# Shaping an antibody Fv against a DUF3717 protein

This largely helical site on a DUF3717 domain-containing protein from Chromobacteriaceae posed a problem of mixed chemistry. Isoleucines and a phenylalanine lay among glutamines, arginines and an aspartate, so a binder had to cover nonpolar surface without stranding polar groups away from water. All structures and binding effects described here were computed, not measured.

Target sequence: MERITIQELQRAIGRCIHAEQKEPYRLPADASKMANVFGQMIYYQVDSWPVDDMKASEVEAFLRWKH

Starting Fv: VH: EVQLVESGGGLVRPGRSLRLSCTVSGFTLGIYQISWVRQAPGKGLEWISFINIGKYDPTKEYAASVKGRFTISRDDSKNIAYLQMNSLKTEDTAVYYCTRFNYGVGDYFTLGPMDVWGQGTTVTVSS VL: DIQMTQSPSSLSASVGDRVTITCRTSQDIVLFLAWYQQKPGKAPKLLIFDATKLQTGVPSRFSGSGSGTVFTLTISSLQPEDFAAYYCQQLYETPYTFGQGTRLEIK

Binder residues are marked VH or VL and numbered sequentially along each chain. Each step was compared with the reference, the best design up to that point.

## 1. VH Y103L

VH Tyr103 in CDR-H3 lay against target Ile6, Gln10, Phe38 and Ile42. Swapping it for leucine left predicted affinity about the same, and the starting design remained the reference. Leucine kept only Ile42, but new contacts from VH Tyr108 to target Pro24 and Tyr25 may have compensated.

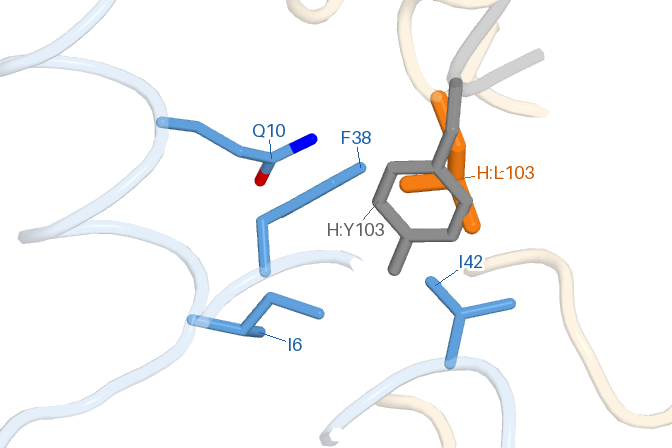
VH Y103L, with the old side chain gray, the new one orange, and target Ile6, Gln10, Phe38 and Ile42 blue. These views use one predicted model apiece and draw its polar contacts as dashes; some don't hold up in repeat predictions, and the text doesn't count them.

## 2. VH F101K

Lysine replaced VH Phe101, a CDR-H3 residue with no lasting target contact. The modelled interface improved, making this the reference. Lysine only grazed target Gln10, but VH Leu111 gained a backbone hydrogen bond to that glutamine and VL Phe32 settled against it, suggesting a partly indirect benefit.

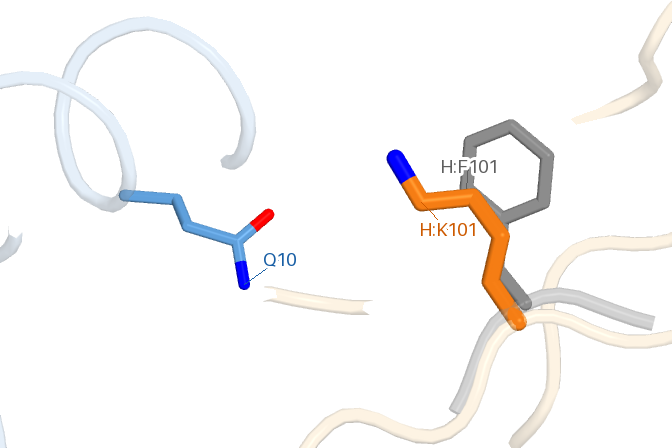
VH F101K beside target Gln10.

## 3. VH G30E/Y103L

VH Gly30 in CDR-H1 brushed target Gln45, while VH Tyr103 touched target Gln10 and Phe38. The double swap scored about level with the reference and was dropped. Glutamate hydrogen-bonded to Gln45, and leucine met target Phe38 and Ile42. VH Ile31 lost its Gln45 contact, possibly offsetting the new bond.

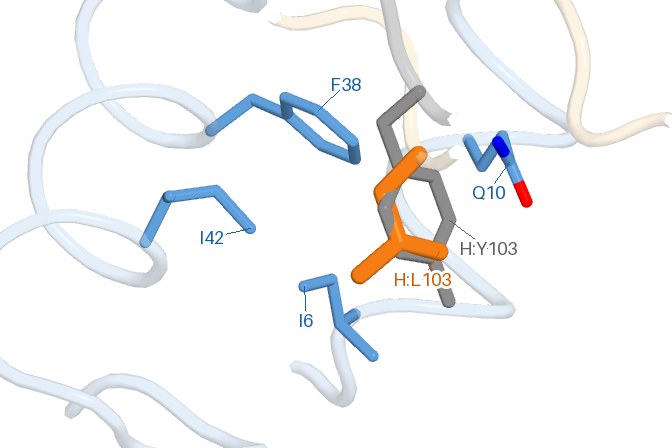
VH Y103L with target Ile6, Gln10, Phe38 and Ile42.

## 4. VL E93D

VL Glu93 in CDR-L3, which scarcely reached target Arg11, was shortened to aspartate. Predicted affinity was essentially unchanged, so glutamate stayed. Aspartate did form a salt bridge with Arg11, but the cost of stripping water from both charges may have cancelled the gain.

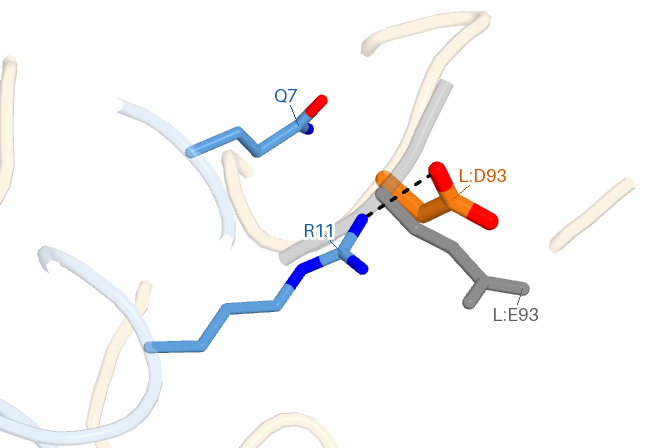
VL E93D near target Gln7 and Arg11.

## 5. VH L111K

VH Leu111 in CDR-H3 rested on target Gly14 and made a backbone hydrogen bond to target Gln10. The lysine variant scored far below the reference and was discarded. No reliable binding pose emerged, so the reason remained tentative: close packing over a helical glycine probably left a charge poorly solvated.

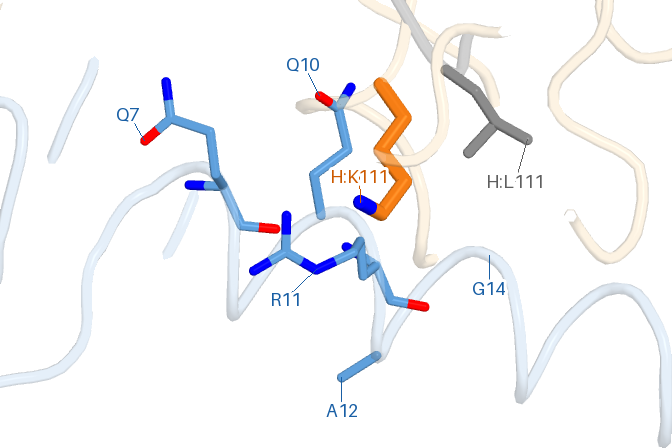
VH L111K overlaid on the reference pose, with target Gln7, Gln10, Arg11, Ala12 and Gly14.

## 6. VH L29F/P113G

Neither VH Leu29 in CDR-H1 nor VH Pro113 in CDR-H3 touched the target consistently. Changing them to phenylalanine and glycine was predicted to stabilize the complex, and both swaps joined the reference.

The new residues also lacked steady contacts. However, VH Lys101 now hydrogen-bonded to target Gln10, VH Phe109 packed against it, and VH Tyr103 traded it for target Ile42. The loops may have settled differently, although neither swap could be credited alone.

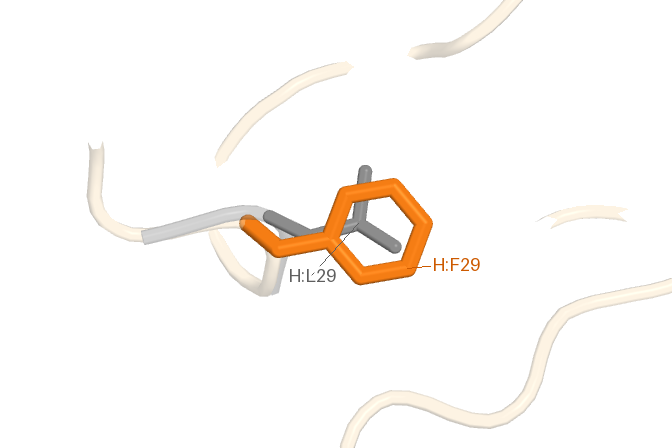
VH L29F, with no target residue close enough to be drawn.

## 7. VH N52F/Y103H

VH Asn52 in CDR-H2 hydrogen-bonded to target Gln7 and touched Asp47, while VH Tyr103 covered target Phe38 and Ile42. With phenylalanine and histidine in their places, predicted affinity hardly moved, and the reference stood. Phenylalanine met target Ile6 and Asp47, perhaps exchanging a hydrogen bond for comparable packing, and histidine kept both of tyrosine's partners.

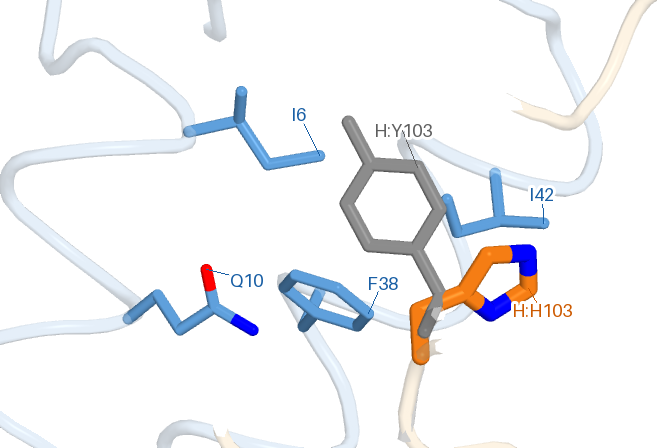
VH Y103H among target Ile6, Gln10, Phe38 and Ile42.

## 8. VL L31H

VL Leu31 in CDR-L1 leaned on target His18. Histidine here gave much lower predicted affinity and was not kept. The complex could not be modelled with confidence, leaving no contacts to interpret. A rigid, polar ring may have been a poor substitute for leucine's nonpolar surface.

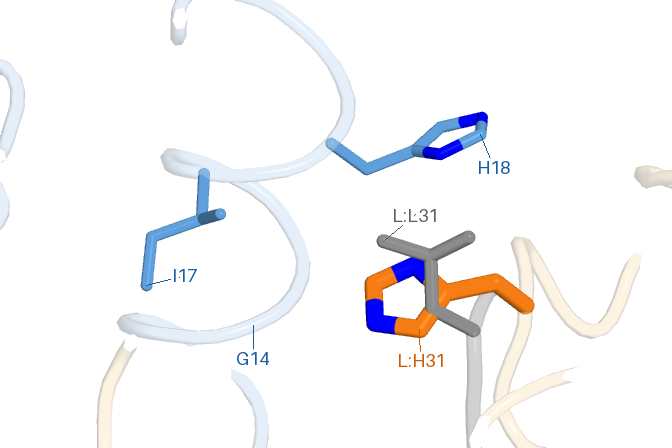
VL L31H with target Gly14, Ile17 and His18.

## 9. VL V30I

VL Val30 in CDR-L1 sat against target Arg15 and His18, and isoleucine added one carbon. The modelled interface deteriorated sharply, so valine stayed. Isoleucine retained both partners, and only the distant bond from VH Asn52 to target Gln7 disappeared. The contacts did not explain so large an effect.

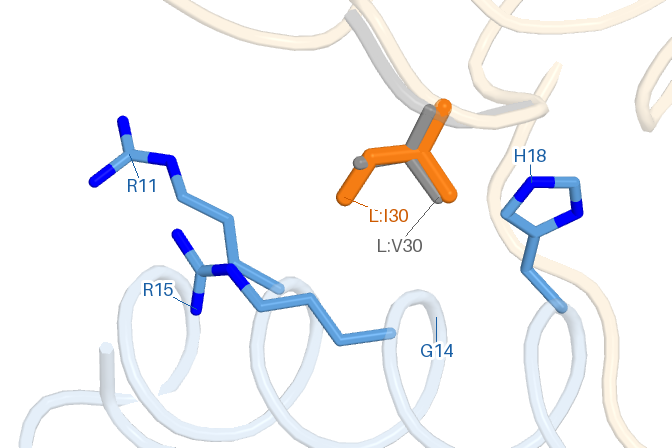
VL V30I alongside target Arg11, Gly14, Arg15 and His18.

## 10. VL L31D

Aspartate took the place of VL Leu31 against target His18. This swap was predicted to destabilize the complex greatly and was set aside. Aspartate kept the contact and added a hydrogen bond to His18, but VH Lys101 and Leu111 lost their bonds to target Gln10. Partly burying a carboxylate probably cost more than the new bond returned.

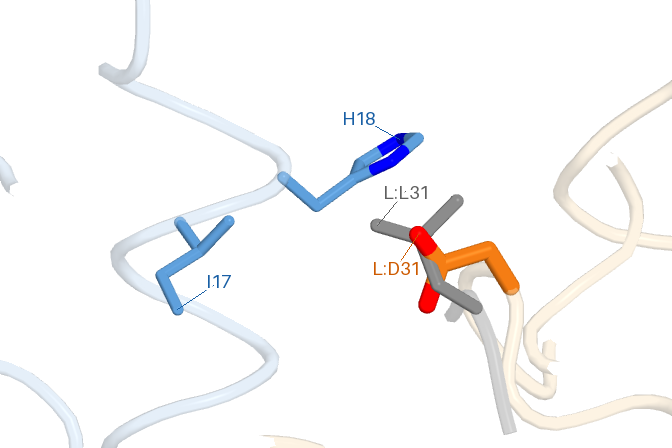
VL L31D beside target Ile17 and His18.

## 11. VL L31G

Glycine removed the side chain with which VL Leu31 touched target His18. Predicted affinity was lower, and leucine was retained. Little contact with His18 remained, and the same two bonds to target Gln10 were lost. The penalty was smaller than for histidine or aspartate, suggesting that an ill-suited polar group cost more here than a gap.

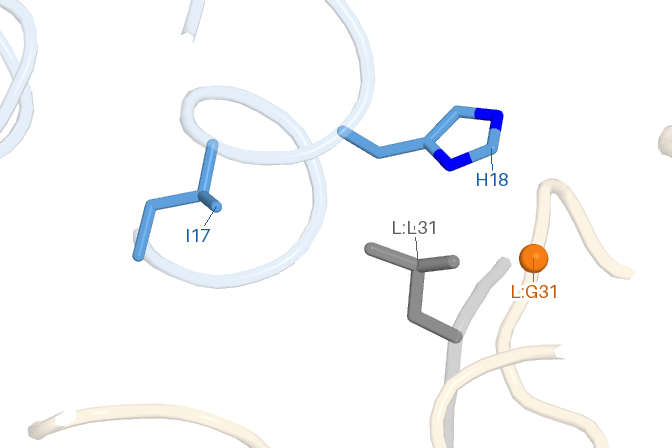
VL L31G beside target Ile17 and His18.

## 12. VH P58K

VH Pro58 in CDR-H2 made glancing contact with target Asp47. With lysine there, the design scored below the reference and was dropped. Despite its opposite charge, lysine formed no salt bridge and merely brushed Asp47. VH Asn52 lost its bond to target Gln7, but the contacts gave no clear cause.

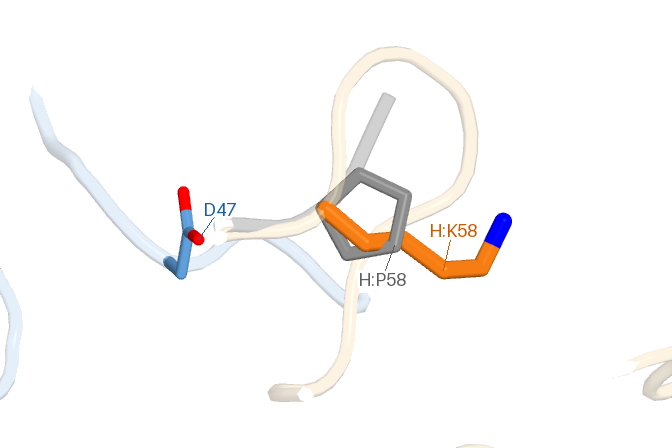
VH P58K near target Asp47.

## 13. VL Y92Q

VL Tyr92 in CDR-L3 lay along target Arg11, made a backbone hydrogen bond to it, and also hydrogen-bonded to target Arg15. Predicted affinity was far lower with glutamine, so the reference held. Only the backbone bond survived, suggesting that glutamine lacked the ring's packing surface and reach.

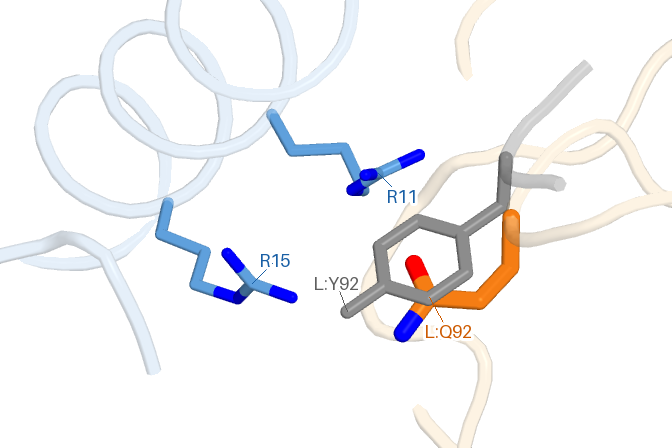
VL Y92Q with target Arg11 and Arg15.

## 14. VL Y92N

Asparagine replaced VL Tyr92, which spanned target Arg11 and Arg15. The modelled interface deteriorated severely, and tyrosine stayed. Again only the backbone bond remained. Both amides also cost VH Lys101 and Phe109 their contacts with target Gln10, so tyrosine may have helped seat the whole Fv.

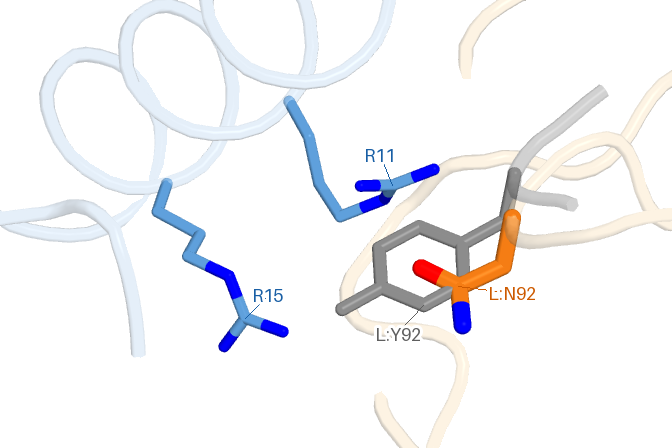
VL Y92N with target Arg11 and Arg15.

## 15. VH I53F / VL F32L

VH Ile53 in CDR-H2 touched target Ile42, Gln45 and Val46, while VL Phe32 in CDR-L1 covered target Gln10, Arg11 and Gly14. The paired swaps scored far below the reference, and neither was kept.

VH Phe53 retained those partners and added target Ile6, whereas VL Leu32 made no stable contact. VH Thr110 also lost its backbone bond to target Gln10. Losing the VL ring seemed the likelier cause, but neither swap was tested alone.

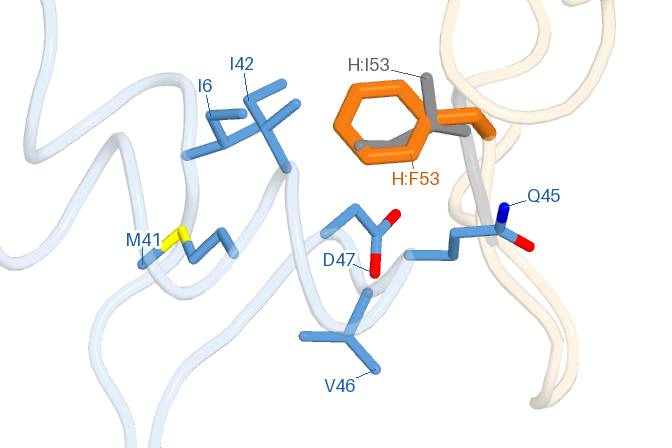
VH I53F among target Ile6, Met41, Ile42, Gln45, Val46 and Asp47.

## 16. VH P58A

VH Pro58, at the fringe of target Asp47, became alanine. Predicted affinity was higher, and this design became the reference. Alanine likewise only grazed Asp47, while VH Val105 gained contact with target Phe38. The bond from VH Asn52 to target Gln7 vanished here too, so it appeared dispensable. A small residue may have relaxed the loop without lysine's bulk or charge.

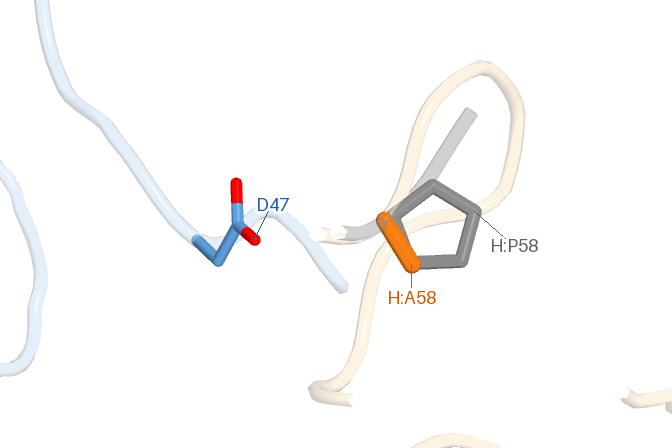
VH P58A near target Asp47.

## What the predictions favored

The best design carried VH L29F/P58A/F101K/P113G with VL unchanged. It scored far above the start, and its interface was modelled with confidence.

Final Fv: VH: EVQLVESGGGLVRPGRSLRLSCTVSGFTFGIYQISWVRQAPGKGLEWISFINIGKYDATKEYAASVKGRFTISRDDSKNIAYLQMNSLKTEDTAVYYCTRKNYGVGDYFTLGGMDVWGQGTTVTVSS VL: DIQMTQSPSSLSASVGDRVTITCRTSQDIVLFLAWYQQKPGKAPKLLIFDATKLQTGVPSRFSGSGSGTVFTLTISSLQPEDFAAYYCQQLYETPYTFGQGTRLEIK

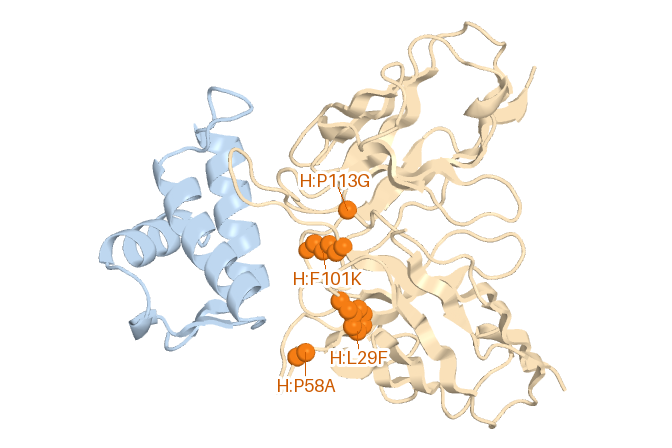
The final complex, with the target pale blue, the binder pale orange, and side chains that differ from the start as orange spheres.

The predictions favored aromatic rings at VL 32 and 92, with Tyr92 engaging target Arg11 and Arg15. They preferred aliphatic side chains near target Gly14 and His18, namely VH Leu111, VL Val30 and VL Leu31. Target Gln10 was the polar hub, hydrogen-bonded by VH Lys101 and the backbone of VH Thr110 and Leu111.

VH Ile31, Ile53, Tyr103, Val105 and Phe109 covered the nonpolar patch around target Phe38 and Ile42, with some latitude at VH 103, while VH Thr59 hydrogen-bonded to target Asp47.

Predicted gains came from positions that had little or no direct contact, whereas an extra salt bridge or hydrogen bond guaranteed nothing. The changes to avoid were lysine at VH 58 or 111, a polar residue or glycine at VL 31, an amide at VL 92, isoleucine at VL 30 and, probably, loss of the ring at VL 32.